The target is a regulatory protein of the SpoVG family, from the Terrabacteria group.

Target sequence: MQITNVRIILIKDDASVLKGIASVIFDDVFLVRDIRIIENEKGMFISMPSKKTAKGIIKNIAHPLNAETRKMMEIEIYKAYDLKKQDLANDNQEKTELN

Starting antibody Fv, numbered sequentially along each chain: VH: EVQLVESGGGLVQPGGSLRLSCAASGFNFSRFDMNWVRQAPGKGLEWVGEIKAKKDGGTTHYAESVKGRFTISRDDSKNSLYLQMNSLKTEDTAVYYCARLNVNLLVAGDPDYRESPWGQGTTVTVSS VL: DIVMTQTPLSLSVTPGQPASISCKSSQSVIDIFGDEQLNWVLQKPGQSPQRLIYEASNRDSGVPDRFSGSGSGTDFTLKISRVEAEDVGVYYCMQTYSNPTFGQGTKLEIK

Modelled complex:
């Protein structure tokens, strides 16, 4: 099972622990959306899409079943996140040079 | 302020040629796909073609009605978009707009990437 | 090419009343990330077109909240909750899933 595409949308608010939203496509056929990229004082982690049950309990609706799969997801998502941050940094520099 | 300004319109005979320009300012032109859209007198909007951003391959695509006759190009160093129109027909008579049509979602909620600027248009009249 | 079909082609509305415009695409306009590549564009009399809605339901910057878009797949709707005099013009749906195409336009008038 391979990740075949990742989309990152960055969160502009530097004070927020939420740094981005990831969408991941597996084997070109299965999409998982709303994967949250969180960075706090403990470091960076990904939070799987979830929903609140009728009893108020938060449960993931999609998640890896083993550590190997979770690590593979983290590697690909963090790589895409870093590239997207670099793309934003380049975009900001290019705007300054145009002015 | 984001601006797109078309120029180069005019009166031309059937079979003639004309080159339109679009000057862009206020945004990072090289990062965006650019489009030409036209509007015949009293008619609706018709997409003419696009040129993709360089980072996305810089390829061009055209409406069937203009394919083989029109060529879109860009010069990112001049923040300029061009439309070369050859073998013009009377049905090409229209106001021609340059526009950013596609959403570029780099940052959530960022107005710079949600805007869809259009120029004021330049008029092309093809008449014998 | 994806054909976009709008109904009605003309609409006359009393100020303060709602308006609704339908747009149907000849095939699905959902991209690989699940977003509807459907836009609504307004051309006011004597002006250049301006986008109101992107991805079926998101308002562009500066667009009043009386405008709302909805729909999925091939069926889309633009609603204006309370029409104002400044809303007159021609409304186009446009897909950007593939080579962009426009609906025929819906002319909105005040009666």
């Amino acid at each position: 099972m391979q990740i075949t595409n990742v989309r990152i949308i960055l969160i502009k608010d530097d004070a927020s622990v939420l740094k981005g939203i990831a969408s991941v496509i597996f084997d070109d056929v299965f999409l998982v959306r709303d994967i949250r990229i969180i960075e706090n004082e403990k470091g960076m982690f990904i939070s799987m899409p979830s929903k609140k049950t009728a009893k108020g309990i938060i449960k993931n609706i999609a998640h890896p079943l083993n550590a190997e799969t979770r690590k593979m997801m983290e590697i690909e998502i963090y790589k895409a996140y870093d590239l997207k941050k670099q793309d934003l940094a380049n975009d900001n520099q290019e705007k300054t040079e145009l002015n | 302020e984001v601006q797109l300004v078309e120029s180069g319109g005019g009166l031309v005979q059937p079979g003639g040629s004309l080159r339109l320009s679009c000057a862009a300012s206020g945004f990072n032109f090289s990062r965006f796909d650019m489009n030409w859209v036209r509007q015949a007198p009293g008619k609706g909007l018709e997409w003419v073609g696009e040129i993709k951003a360089k980072k996305d391959g810089g390829t061009t695509h055209y409406a069937e009605s203009v394919k083989g006759r029109f060529t879109i190009s860009r010069d990112d160093s001049k923040n300029s978009l061009y439309l070369q129109m050859n073998s013009l027909k009377t049905e090409d008579t229209a106001v021609y707009y340059c526009a950013r049509l596609n959403v570029n979602l780099l940052v959530a909620g960022d107005p710079d990437y949600r805007e869809s600027p259009w120029g004021q248009g330049t008029t092309v009249t093809v008449s014998s | 090419d994806i054909v976009m079909t709008q109904t009605p082609l003309s609409l006359s509305v009393t100020p303060g009343q709602p308006a609704s415009i339908s747009c149907k695409s000849s095939q699905s306009v959902i991209d690989i990330f699940g977003d509807e590549q459907l836009n609504w564009v307004l051309q006011k009399p004597g002006q250049s077109p301006q986008r109101l809605i992107y991805e079926a339901s998101n308002r562009d910057s500066g667009v009043p909240d009386r405008f709302s878009g909805s729909g999925s797949g091939t069926d889309f709707t633009l609603k204006i909750s309370r029409v104002e005099a400044e809303d007159v013009g021609v409304y186009y749906c446009m897909q950007t899933y593939s080579n962009p195409t426009f609906g025929q336009g819906t002319k909105l008038e005040i009666k």

All structures and binding outcomes described here were predicted by a computer model rather than measured.

## Round 1: VH A108Y

VH A108, in CDR-H3, formed a backbone-to-backbone hydrogen bond with L10 on a target strand. Predicted affinity after A108Y stood level with that of the starting design, which remained the incumbent. The tyrosine kept the bond and leaned against target I11, so there appeared to be room for a ring but little reward.

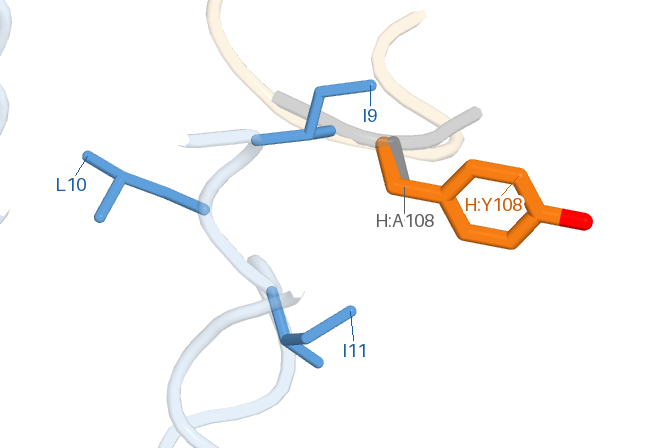
VH A108Y, with the old side chain in gray, the new one in orange and target I9, L10 and I11 in blue. Only one of the repeated predictions is pictured each time, with dashes for its possible hydrogen bonds; the text goes by what most predictions agree on, which may be fewer bonds.

## Round 2: VH D110P

Farther along CDR-H3, VH D110 only grazed target K12. With D110P, the modelled association seemed to deteriorate sharply. No reliable pose emerged to explain why, though proline may have restricted the loop's shape.

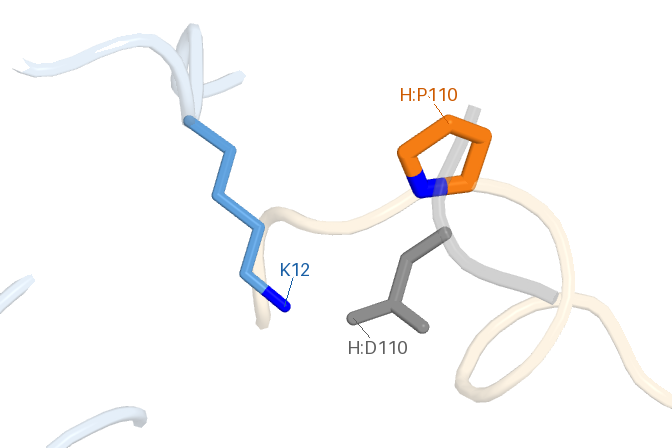
VH D110P beside target K12.

## Round 3: VH A108P

This substitution put proline at VH A108, the backbone partner of target L10. The call was that predicted binding was far down. The model could not place the variant with confidence. Proline lacks an amide hydrogen and constrains the backbone, so it plausibly disrupted pairing with the target strand.

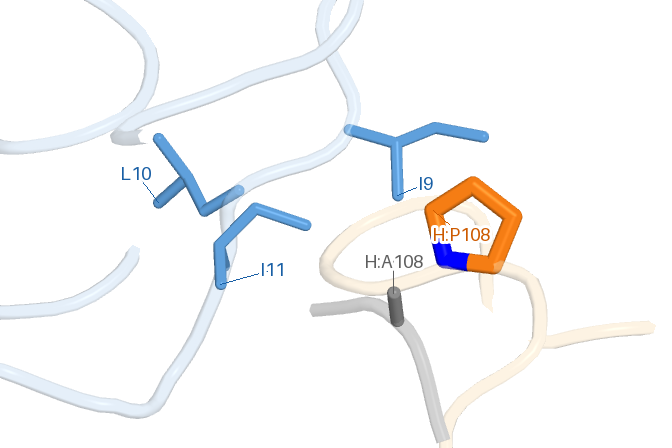
VH A108P laid onto the earlier design's pose, with target I9, L10 and I11.

## Round 4: VH S30R

VH S30, in CDR-H1, had no consistent contact with the target. Predicted affinity after S30R stood above the incumbent's, and the substitution was carried forward. The arginine lay against E94 on a target helix and formed a salt bridge with it. Its length and positive charge probably let it use an acidic surface beyond serine's reach.

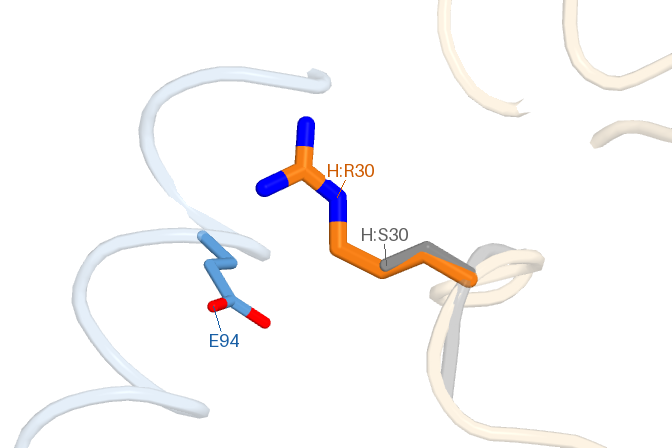
VH S30R with target E94.

## Round 5: VH A108N

Asparagine was next to replace VH A108, opposite target L10. With A108N, the computed association seemed to weaken. The backbone bond survived, so the contacts did not explain the drop. Size alone was an unlikely cause, since tyrosine had been tolerated.

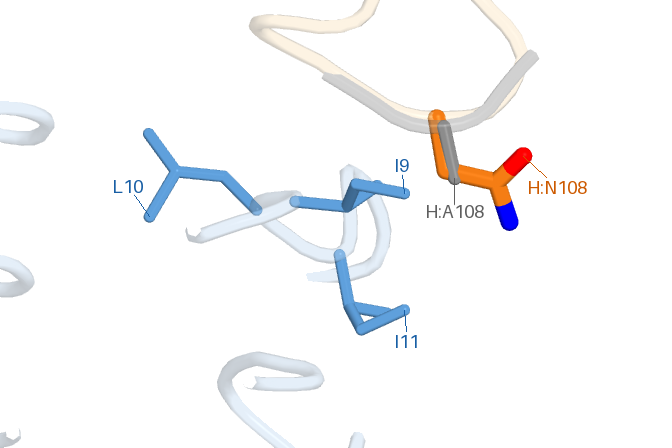
VH A108N alongside target I9, L10 and I11.

## Round 6: VH F27L

VH F27, in CDR-H1, made no lasting contact with the target. For F27L, the prediction was that binding was down. Leucine made none either, but VH N28 lost its hydrogen bond to target E94, and VH R31 its salt bridge to the same residue. The phenylalanine may have supported the loop and positioned those neighbours.

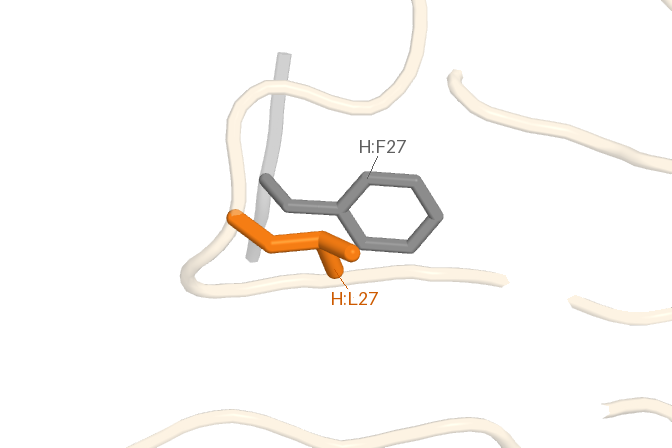
VH F27L, with no target residue near enough to show.

## Round 7: VL G34I

VL G34, in CDR-L1, lightly touched target L31 and R33. Predicted affinity after G34I stood far below the incumbent's. Both the isoleucine and VL F33 now rested on target L31, and added contact did not account for the loss. The loop may need a backbone shape that glycine adopts more easily than a branched residue.

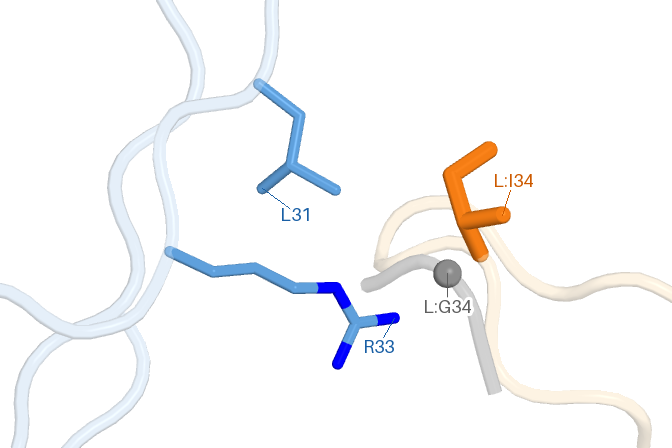
VL G34I near target L31 and R33.

## Round 8: VH R30L

VH R30 held a salt bridge with target E94. With R30L, the modelled association seemed to deteriorate. Leucine merely brushed target D91 and K95, VH N28 and R31 lost their bonds to target E94, and VL F33 left target N5. A new salt bridge between VH K55 and target D87 apparently could not compensate.

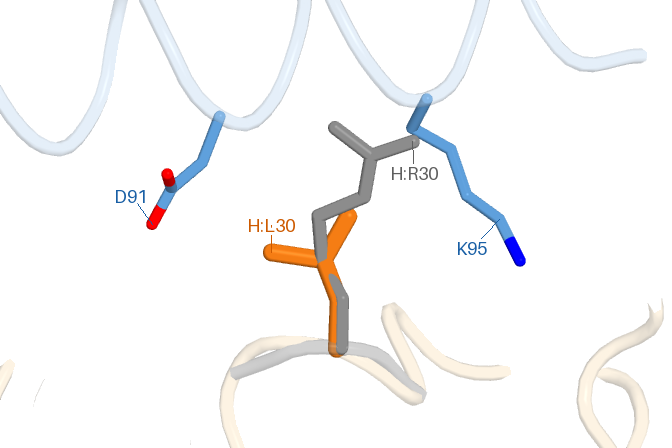
VH R30L with target D91 and K95, the old binder laid onto the new pose.

## Round 9: VH Y113R

VH Y113, in CDR-H3, was hydrogen-bonded to target D91. The call for Y113R was a steep fall in predicted binding. Arginine found no stable partner on the target, and VH R31 lost its salt bridge to target E94. A positive charge near this acidic helix seemed to help only when suitably placed.

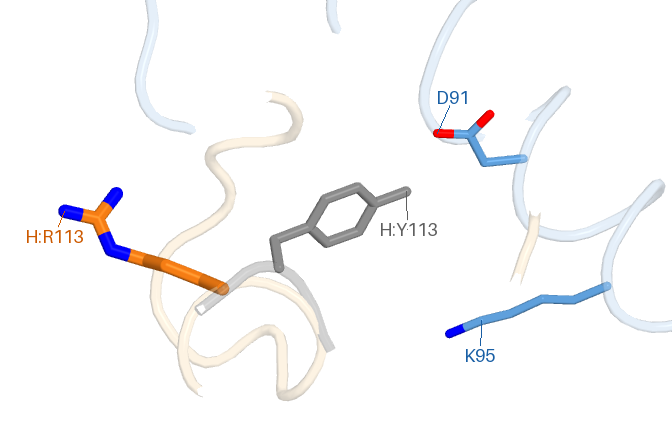
VH Y113R with target D91 and K95.

## Round 10: VH R30F

Phenylalanine replaced VH R30, the charged partner of target E94. Expected affinity after R30F stood below the incumbent's. The ring settled against target D91, K95 and L98, and VH K55 bridged to target D91. However, VH N28 traded its hydrogen bonds with target D91 and E94 for one with K95, and VH R31 lost target E94. Taken with R30L, this suggested that hydrophobic contact was a poor replacement for arginine's charge.

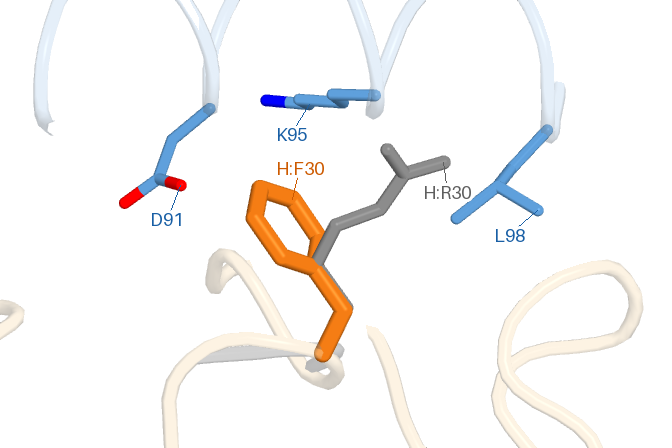
VH R30F with target D91, K95 and L98, the old binder laid onto the new pose.

## Round 11: VH N28T

VH N28, in CDR-H1, was hydrogen-bonded to target D91 and E94 and touched K95 and L98. With N28T, the predicted association seemed to weaken. Threonine only skimmed target D91 and K95, while the links from VH R31 to target E94 and from VH Y113 to target D91 disappeared. Its shorter reach probably unsettled this polar network.

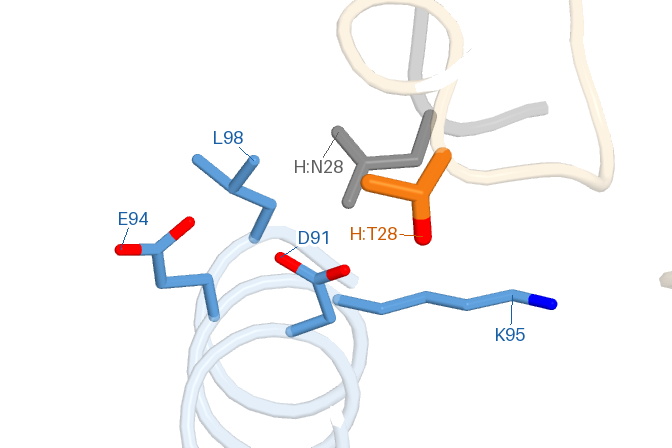
VH N28T facing target D91, E94, K95 and L98.

## Round 12: VL F33Q

VL F33, in CDR-L1, covered target N5, V6, R7, S23 and I25. For F33Q, computed binding was down by a wide margin. There was no trustworthy pose to inspect, but a flexible, polar glutamine would be a poor stand-in for a flat ring lying across the target's strands.

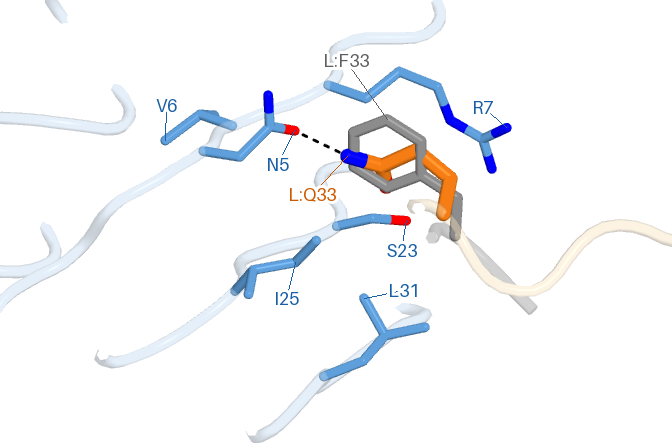
VL F33Q with target N5, V6, R7, S23, I25 and L31.

## Round 13: VL D35G

In the same loop, VL D35 formed salt bridges with target R7 and R33. Predicted affinity after D35G fell below the incumbent's. Glycine made no persistent contact, and the salt bridge from VH R30 to target E94 also vanished. Removing an acid paired with two arginines was the likeliest cost.

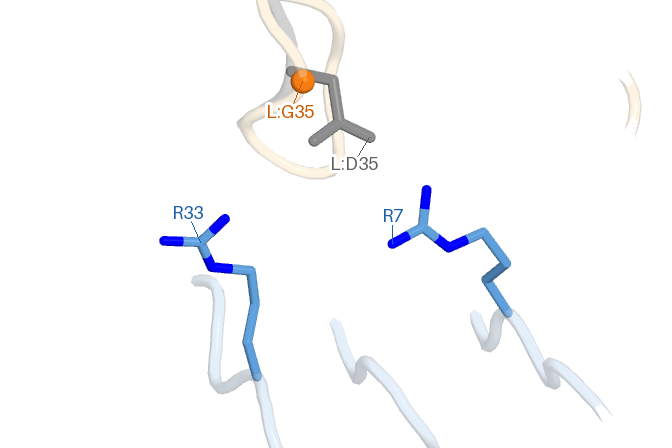
VL D35G beside target R7 and R33.

## Round 14: VH L106Y

VH L106, in CDR-H3, paired its backbone with target L10 and nestled against K84 and L88 on the target helix. With L106Y, the modelled association seemed to hold, and the incumbent stayed. Tyrosine gave up those contacts to lie against target I9, while VH N28 gained packing with target E94. The gains and losses may have cancelled.

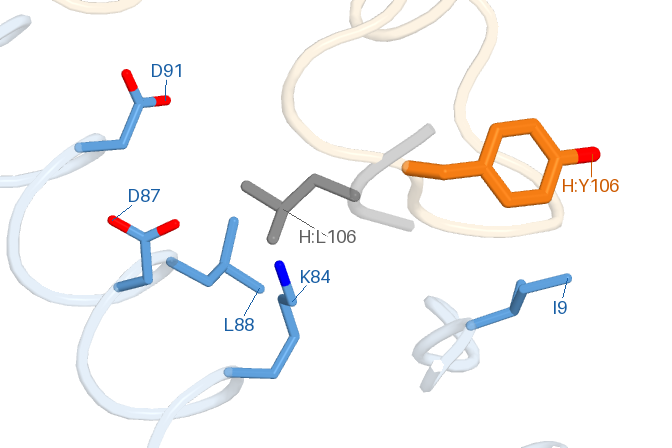
VH L106Y with target I9, K84, D87, L88 and D91.

## Round 15: VH L106E

Glutamate then replaced VH L106, which touched target L10, K84 and L88. The call for L106E was that predicted binding was up, and it joined VH S30R in the incumbent. Glutamate kept the backbone bond and formed a salt bridge with target K84. That pairing probably outweighed the like charge of nearby target D87 and the loss of packing between VH V107 and target L10. CDR-H1 contacts also shifted, with gains at target D91 and L88 and losses at E94.

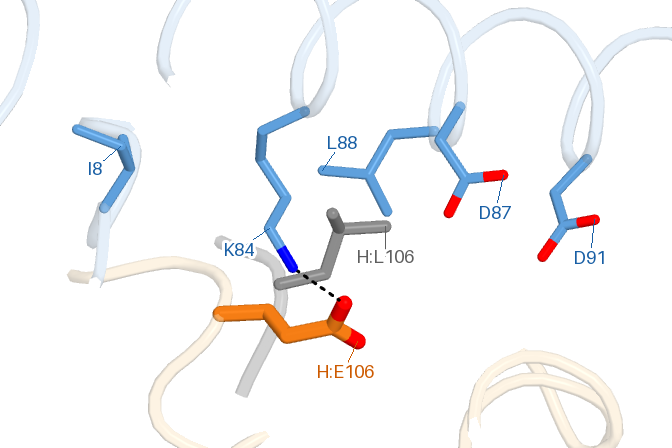
VH L106E with target I8, K84, D87, L88 and D91.

## Round 16: VH L105K

The adjacent CDR-H3 residue, VH L105, rested on target I9. Predicted affinity after L105K stood above the incumbent's, and the substitution was kept. Lysine touched both I9 and R7 on the target, while VH R30 stopped packing against target E94. Lysine's long chain may have supplied useful contact, but its charge sat near that of target R7, so the explanation remained incomplete.

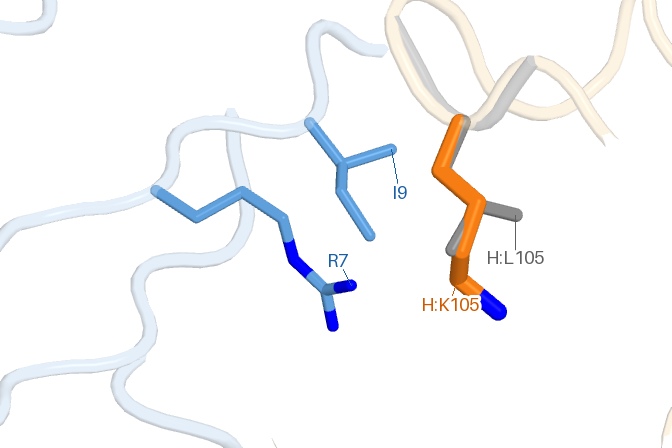
VH L105K next to target R7 and I9.

## The resulting design

The best design combined VH S30R, L106E and L105K, and was predicted to bind far better than the start.

Final sequences: VH: EVQLVESGGGLVQPGGSLRLSCAASGFNFRRFDMNWVRQAPGKGLEWVGEIKAKKDGGTTHYAESVKGRFTISRDDSKNSLYLQMNSLKTEDTAVYYCARLNVNKEVAGDPDYRESPWGQGTTVTVSS VL: DIVMTQTPLSLSVTPGQPASISCKSSQSVIDIFGDEQLNWVLQKPGQSPQRLIYEASNRDSGVPDRFSGSGSGTDFTLKISRVEAEDVGVYYCMQTYSNPTFGQGTKLEIK

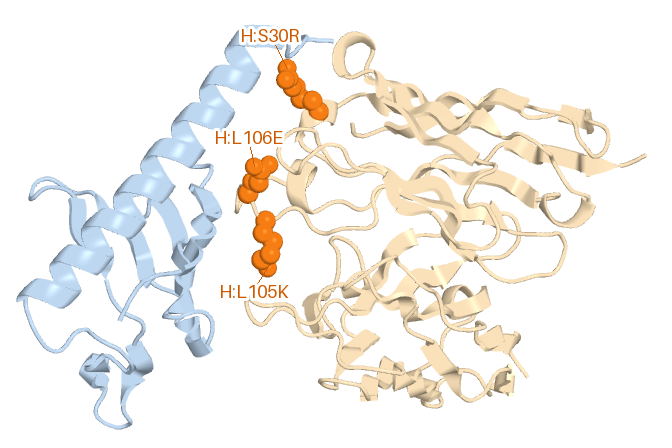
The final complex, with the target in pale blue, the binder in pale orange and side chains that differ from the start as orange spheres.

## What this target wants

Along the target strand around L10, the predictions favor a CDR-H3 that pairs backbone to backbone through VH 106 and 108. They prefer glutamate at VH 106, facing target K84, and lysine over leucine at VH 105. Alanine suffices at VH 108, where tyrosine is tolerated. Aspartate suits VH 110, which formed a salt bridge with target K12 in the final model.

Against the helix's acidic residues, they favor polar and basic side chains: VH N28, R30 and R31. In the final model, the first two engaged target D91 and the third bridged to target D87. From CDR-L1, they favor an aromatic ring at VL 33 over target R7, S23 and I25, glycine at VL 34, and an acid at VL 35 for target R7 and R33.

The predictions argue most strongly against proline at VH 108 or 110, arginine in place of VH Y113, glutamine at VL 33 and isoleucine at VL 34. They also disfavor hydrophobic residues at VH 30, threonine at VH 28, asparagine at VH 108, glycine at VL 35 and leucine in place of VH F27, a residue that appeared to matter without holding the target itself.